Tuning a minibinder against an EAL domain protein

The target is an EAL domain-containing protein, from a family known for turning over the bacterial messenger cyclic di-GMP. The site of interest combines a leucine-rich helical surface, a glycine-rich loop and several charged side chains.

Target sequence, possibly one domain of a longer protein: MQSIKDFYRELAEGHLMLAFQPVVWLPDSSRVLYHEGLLRHVDAQGGDVYPLALLEKHQVMRELDRSVVLCVIDSLQRDERLRLGCNISAQSAIIDSFWYPIVQQLRDFPGVAARLVIEITESATPPSIEAASEFVLCLRELGCRVAIDDFGAGLGTLEFIRQTRPDIVKIDKGYIQRARSELNSAQTLSHLVQLCKTLAPCVIIEGVETATDQGLAMACGGEWGQGYLFGRPQVDRLGRRCRLAQRVPQLCTPDQA

Starting minibinder, 90 residues long: SMFDIVDKNPKINKIYDNLIQLKSIDREYQLDALLGLVKLINSLKNGKPDKKVVKEFIKVMEKIEKEFGDESPKIKKTIKEIIKILKELL

Folding the sequences together gives this model.
């Protein structure tokens, strides 16, 4: 099942879907900022991460990322109460004819754009910093929020952050995991939170699994969190299963109102 | 944001430009370097940083040079340029 043929078959058969996990206000977890859409196989029921490493070698990540974005846009159109995020690889971040229909949909439907968070992983190297920056700035001008995912304080992403000015920075779960057992690692998490607050107005600490983690994250200056304490990724979180599709849905244009 | 200050301050901009060249060193040292820059910027009064903060940042840079400088002439040169600029701020 780890061939490119298997991937295209699974996509065409509707076997790829999104599980959703909440991002919450740490002082009061009933306050949800948005739900992150996470790729799953239909048989995983929200548990197992779909293996992406082979796809990255074969440059199919653009098609996968596009399908994920379309699935989230469709979900946002169906329920105006939703705020949702989805992941793209920096390899996918180029404005061209592949993305134009999505860009046009978001331009025509700013209420959808305003409720969409695009998460870009720091660990991915974009093919062009300039093209990826233009892609992110385009989405922000349309009203989307941009998050830098899995931030580990890499100096290589500073110019990208400088050019795009993200709305959100997400701190990798490894930092809270290490802080559980080591005083010096708790100080490192505190310094990283302070740093990230200078980079973006919203900082999210990932990997909050227990009430102790919640207290530790708050003691380190954290305000937003994500992790099993607040909910695991669930394929039925939105009241329906959100399967990936290859085509761009036709939205109602402003001149049809 | 810190980037507004970087853009407006030539010496800090030059420190930033050299600092982002250190992306090949271990992540814990990259964090130390970035925190050093942030603390430098936050200490500014009338365009001048707190001298204690400058001295601490120099020590961070010297630690990184000791750890990585012998194996990379490029890293050593970059760190020496950062330290040179930091000493001008004392």
């Amino acid at each position: 099942m780890q061939s490119i043929k298997d991937f295209y078959r699974e996509l065409a058969e509707g076997h790829l879907m999104l599980a959703f996990q909440p991002v919450v206000w740490l002082p009061d977890s009933s306050r949800v900022l948005y739900h992150e859409g996470l790729l799953r196989h239909v048989d995983a029921q929200g548990g197992d991460v779909y293996p992406l490493a082979l796809l990255e070698k074969h440059q199919v990540m653009r098609e996968l990322d596009r399908s994920v974005v379309l699935c989230v846009i469709d979900s946002l159109q169906r329920d105006e109460r939703l705020r949702l995020g989805c992941n793209i690889s920096a390899q996918s971040a180029i404005i061209d004819s592949f993305w134009y229909p999505i860009v046009q949909q978001l331009r025509d439907f700013p209420g959808v754009a305003a409720r969409l968070v695009i998460e870009i992983t720091e660990s991915a190297t974009p093919p062009s910093i300039e093209a990826a920056s233009e892609f992110v700035l385009c989405l922000r001008e349309l009203g989307c929020r941009v998050a830098i995912d899995d931030f580990g304080a890499g100096l290589g992403t500073l110019e990208f952050i400088r050019q795009t000015r993200p709305d959100i920075v997400k701190i990798d779960k490894g930092y809270i995991q290490r802080a559980r057992s080591e005083l010096n690692s708790a100080q490192t998490l505190s310094h990283l939170v302070q740093l990230c607050k200078t980079l973006a107005p919203c900082v999210i600490i990932e990997g909050v699994e227990t009430a102790t983690d919640q207290g530790l994250a708050m003691a380190c200056g954290g305000e937003w969190g994500q992790g099993y304490l607040f909910g695991r990724p669930q394929v039925d979180r939105l009241g329906r299963r959100c399967r990936l599709a290859q085509r761009v849905p036709q939205l109602c244009t402003p001149d049809q109102a | 944001s810190m980037f507004d200050i970087v853009d407006k301050n030539p010496k800090i901009n030059k420190i930033y430009d050299n600092l982002i060249q250190l992306k090949s060193i271990d992540r814990e040292y990259q964090l130390d370097a970035l925190l050093g820059l942030v603390k430098l910027i936050n200490s500014l009064k009338n365009g001048k940083p707190d001298k204690k903060v400058v001295k601490e940042f120099i020590k961070v840079m010297e630690k990184i040079e000791k750890e990585f400088g012998d194996e990379s002439p490029k890293i050593k040169k970059t760190i020496k340029e950062i330290i040179k600029i930091l000493k001008e701020l004392l």

Nothing here has been measured, and all structures and effects on binding come from a model that predicts protein structure.

At the start, the binder's N-terminal loop lies against target Ile161, Arg162 and Leu199. Its first helix meets target Leu155, Leu158, Glu159 and Arg162, and its second runs from target Ala153 toward His191 and Leu195. Each mutant carries replacements chosen by a script and is compared with the parent, the best design up to that point.

1. M2H/K23M/L35H replaces binder Met2, which rests on target Leu199, along with Lys23, on target Leu155 and Gly156, and Leu35, on target His191. By the model, the mutant is about as likely to bind as the parent, which stays. The binder shifts, with His2 grazing target Thr198 and Leu199, Met23 keeping the lysine's partners, and His35 touching target Thr188 and hydrogen bonding to Tyr175. Gains and losses may cancel.

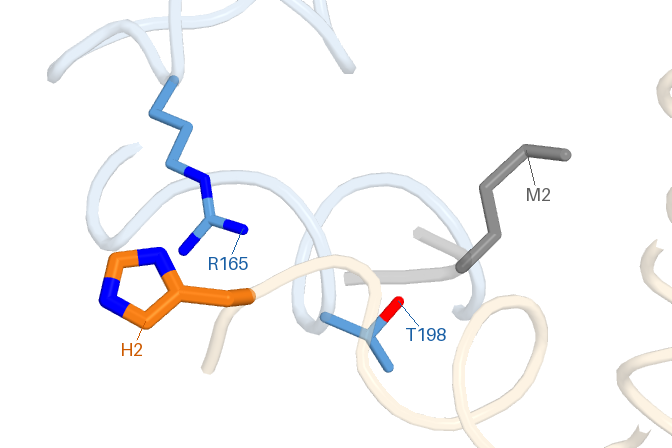
M2H near target Arg165 and Thr198, with the parent overlaid on the mutant's pose; the old side chain is gray, the new one orange and target residues blue. Dashes in these pictures mark polar contacts in a single prediction; the text counts only contacts that most of the models share.

2. L35I swaps the binder leucine on target His191 for its isomer. Predicted binding is essentially unchanged, and the parent is retained. Ile35 leans on the same histidine, suggesting that this contact does not depend on where the side chain branches.

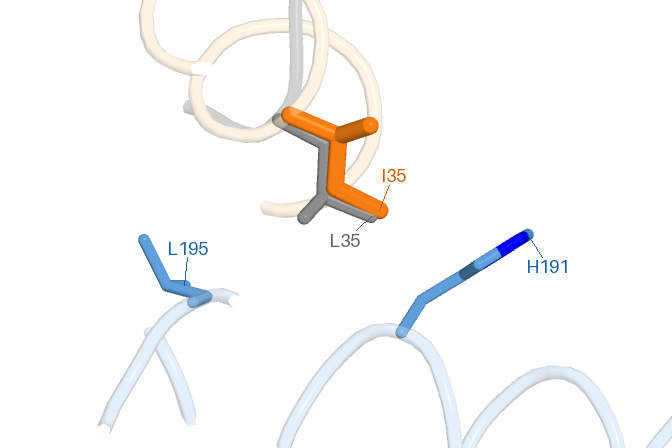
L35I with target His191 and Leu195.

3. M2N puts a short amide in place of the binder methionine on target Leu199. This mutant is far less likely to bind, by the model, and is dropped. It has no reliable placement on the target. Asparagine may be too small and polar to cover the leucine, whereas the larger histidine in mutant 1 still just reaches it.

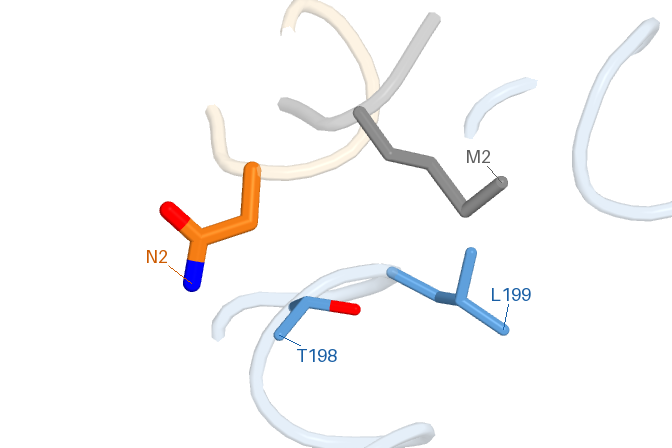
M2N with target Thr198 and Leu199.

4. K23F/L35Y/V38Q changes binder Lys23, beside target Leu155 and Gly156, and binder Leu35 and Val38, which touch target His191 and Leu195 respectively. The model sees little difference in binding, so the parent stands. Phe23 only brushes target Leu155, while Tyr35 stays on target His191. Gln38 lies against target Leu195 and Thr198 and hydrogen bonds to the backbone of Gln194, perhaps just repaying the cost of taking an amide out of water.

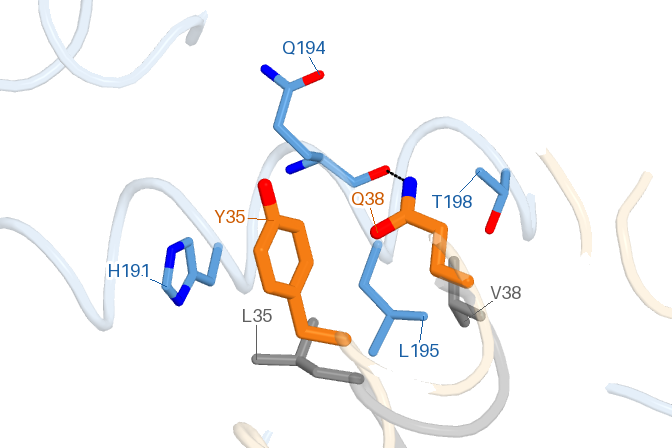
V38Q and L35Y with target His191, Gln194, Leu195 and Thr198.

5. N13I makes a first-helix position hydrophobic where binder Asn13 lightly touches target Arg162. The modelled chance of binding falls sharply, and the replacement is discarded. No dependable complex emerges. Isoleucine may be a poor neighbor for the charged arginine, though so faint a contact hardly explains so large a loss.

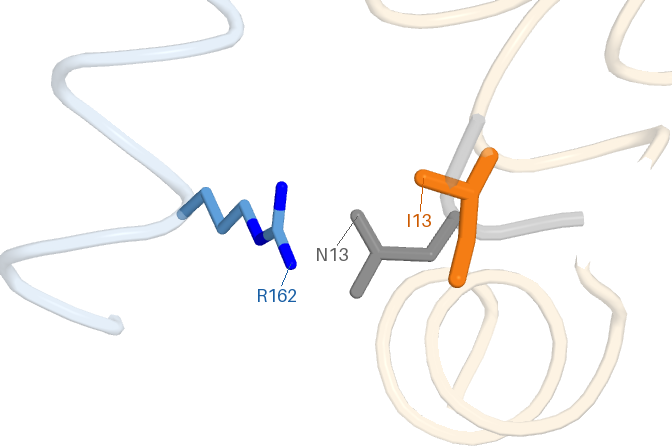
N13I with target Arg162.

6. I5F enlarges binder Ile5, a loop residue with no lasting hold on the target. The mutant is predicted to bind more tightly and becomes the parent. Phe5 has no consistent target partner either, so its contacts leave the gain unexplained.

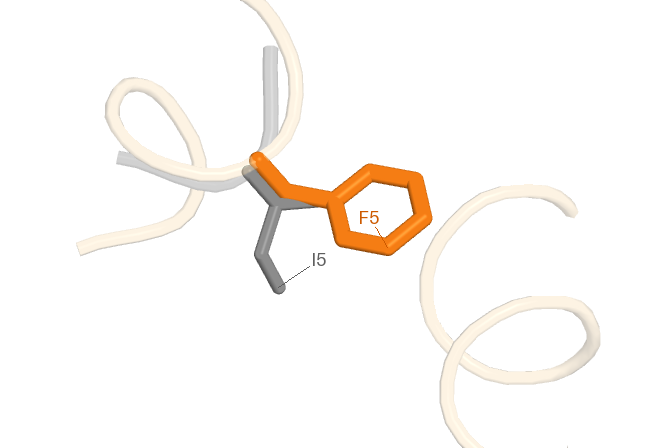
I5F, with no target residue near enough to draw.

7. F3L removes the ring of binder Phe3, which in the new parent nestles among target Leu158, Ile161, Arg162 and Leu199. Binding becomes much less likely, by the model, and Phe3 stays. The mutant cannot be placed with confidence. Leucine is also hydrophobic, so the reach or flat shape of the ring probably matters.

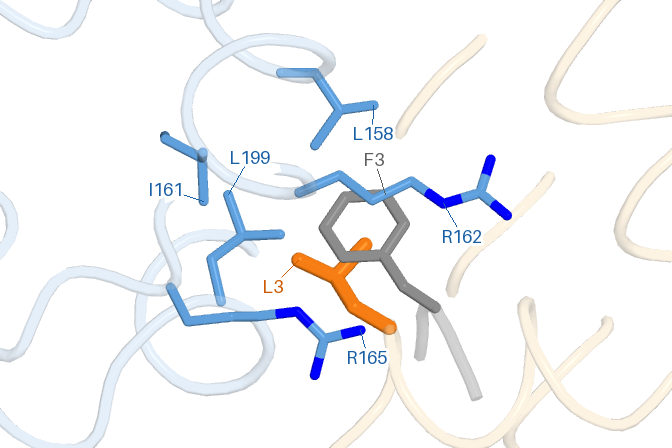
F3L with target Leu158, Ile161, Arg162, Arg165 and Leu199.

8. F3E/L31Q/L34R replaces that same phenylalanine, plus binder Leu31, on target Ala153, and binder Leu34, on target Leu155, Leu158 and Leu195. Predicted to bind far more weakly, the mutant is set aside. Its position on the target is uncertain. Burying charges against leucines is a plausible cause, but the blame cannot be assigned to one replacement.

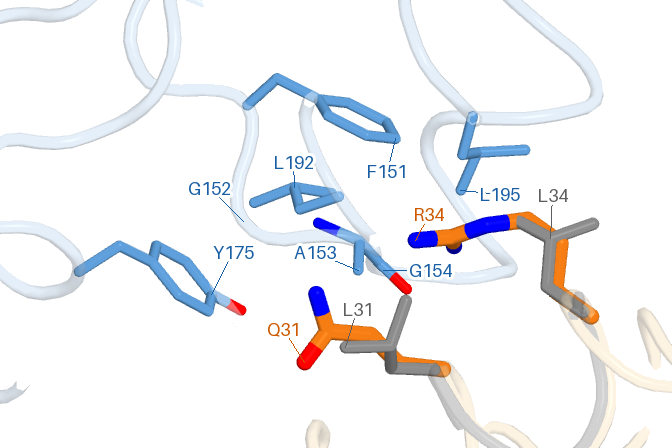
L34R and L31Q overlaid on the parent's pose, with target Phe151, Gly152, Ala153, Gly154, Tyr175, Leu192 and Leu195.

9. F3Y adds a hydroxyl to binder Phe3, in its niche among target Leu158, Ile161, Arg162 and Leu199. The model makes this mutant far less likely to bind, and the parent remains. No convincing arrangement appears. With the rest of this parent unchanged, the niche may lack room or a hydrogen bond partner for the hydroxyl.

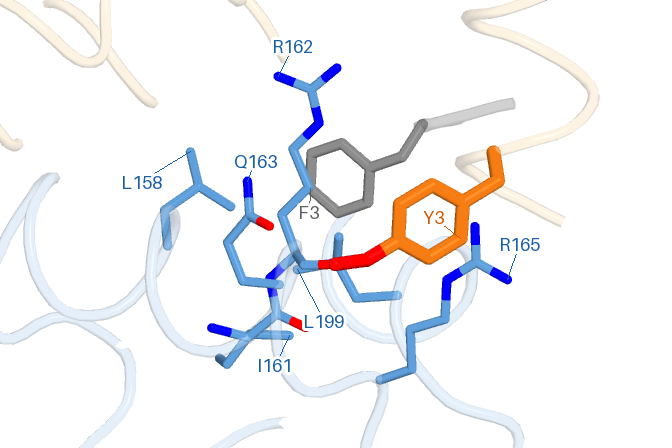
F3Y with target Leu158, Ile161, Arg162, Gln163, Arg165 and Leu199.

10. D7M/Q30L/L34M alters binder Asp7, salt-bridged to target Arg162, binder Gln30, hydrogen bonded to the backbone of target Leu155, and binder Leu34, on the target's leucine patch. Predicted binding is much weaker, so none is kept. The model gives no trustworthy complex. Methionine and leucine cannot reproduce those polar links, which may account for the loss, although the change at 34 could contribute.

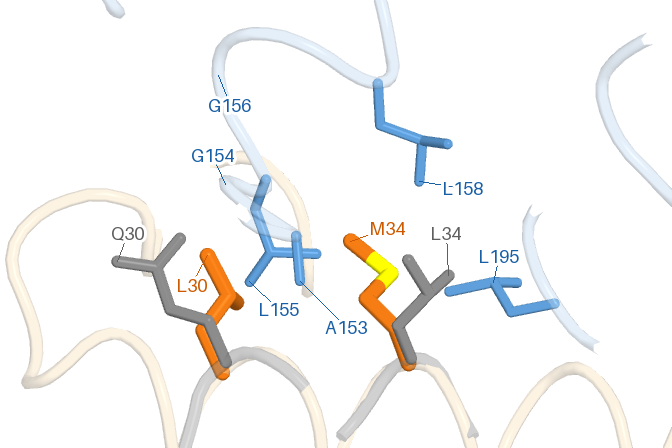
L34M and Q30L overlaid on the parent's pose, with target Ala153, Gly154, Leu155, Gly156, Leu158 and Leu195.

11. D4G strips the side chain from binder Asp4, which forms a salt bridge with target Arg165. By the model, binding is far less likely, and the aspartate is retained. The mutant finds no clear seat on the target. Glycine removes the charge and can loosen the loop, and either effect could be responsible.

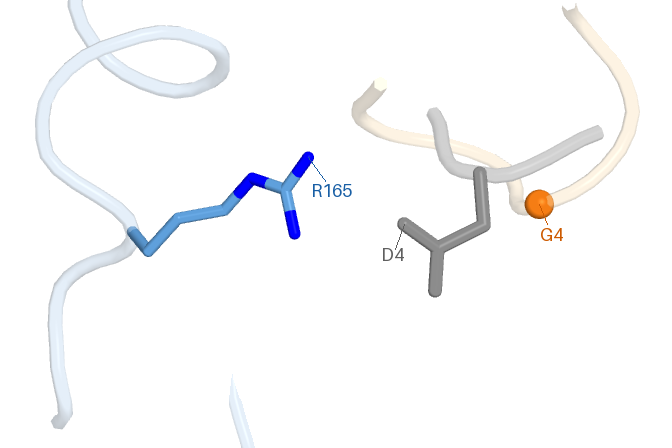
D4G overlaid on the parent's pose, with target Arg165.

12. D4Q/D7L/R27Q neutralizes binder Asp4 and Asp7, paired with target Arg165 and Arg162 respectively, and binder Arg27, which lies on target Gly154. The mutant is predicted to bind much more weakly and goes no further. Its contacts cannot be read reliably. Like mutants 10 and 11, it loses negative charge facing the arginines, a likely common cause that this combination does not isolate.

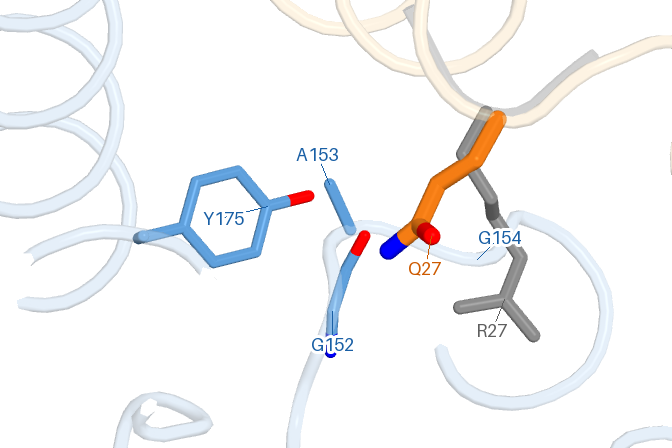
R27Q overlaid on the parent's pose, with target Gly152, Ala153, Gly154 and Tyr175.

13. F3Y/V38A/N42T changes binder Phe3 in its niche, along with Val38, which now only skims target Leu195, and binder Asn42, which has no stable target contact. This mutant is far more likely to bind, by the model, and takes over as parent. The binder shifts, bringing Tyr3 onto target Ala200 and Pro201. Ala38 sits against target His191 and Leu195, and Thr42 hydrogen bonds to that histidine. Binder Phe5 now reaches target Thr198, while binder Tyr16 trades its hydrogen bond with target Glu159 for one to the backbone of Leu158. Since F3Y alone is harmful, V38A, N42T or both evidently change how tyrosine is accommodated, perhaps by letting the second helix settle differently.

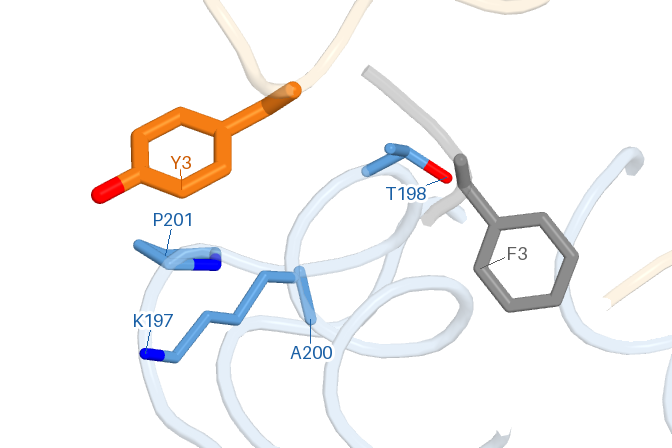
F3Y with target Lys197, Thr198, Ala200 and Pro201, the parent overlaid on the mutant's pose.

14. Y16I replaces binder Tyr16, which hydrogen bonds to the backbone of target Leu158 and lies against Leu158, Arg162 and Leu199. Predicted binding holds about level, leaving the parent in place. Ile16 still touches target Leu158 and Arg162, though binder Leu34 loses touch with that leucine. The ring and its hydrogen bond appear dispensable here.

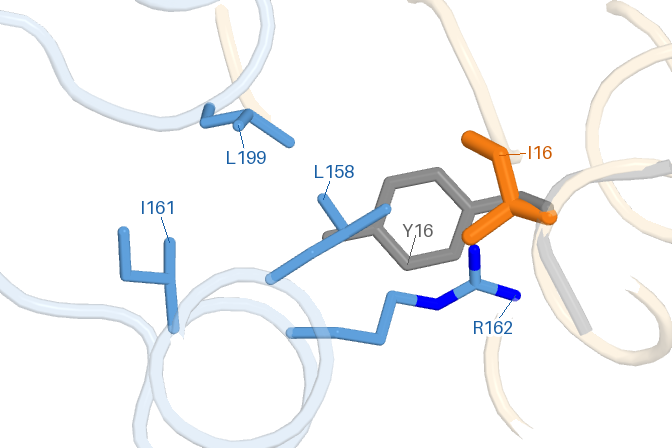
Y16I with target Leu158, Ile161, Arg162 and Leu199.

The best design is mutant 13, which carries F3Y/I5F/V38A/N42T relative to the start. It is predicted to bind far more tightly than the starting binder, with a confidently modelled interface.

Final sequence: SMYDFVDKNPKINKIYDNLIQLKSIDREYQLDALLGLAKLITSLKNGKPDKKVVKEFIKVMEKIEKEFGDESPKIKKTIKEIIKILKELL

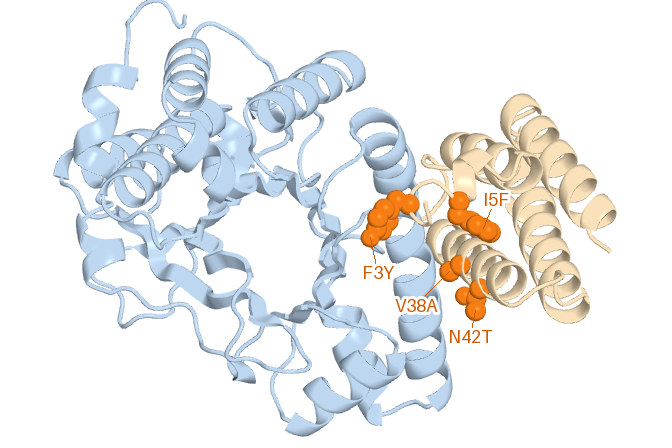
The whole final complex, with the target pale blue, the binder pale orange and side chains that differ from the start as orange spheres.

For this target, the predictions favor a hydrophobic center with polar partners around it. In the final model, binder Tyr16, Ile20, Leu34, Leu37 and Ile41 cover the target's leucines, though several of these are never varied, and isoleucine serves about equally at 16. Binder Arg27 and Gln30 hydrogen bond to the target backbone at Ala153 and Leu155. Near target Arg162 and Arg165, the preference appears to be for acids at binder positions 4 and 7 and a polar residue at 13.

The model also favors aromatic rings at binder positions 3 and 5, with tyrosine at 3 succeeding only alongside a small Ala38 and a hydrogen-bonding Thr42 at target His191. Binder positions 23 and 35 look permissive. The predictions argue against asparagine at 2, leucine at 3, isoleucine at 13, removing the loop's aspartates, and putting charged or polar groups at 3, 31 and 34 together.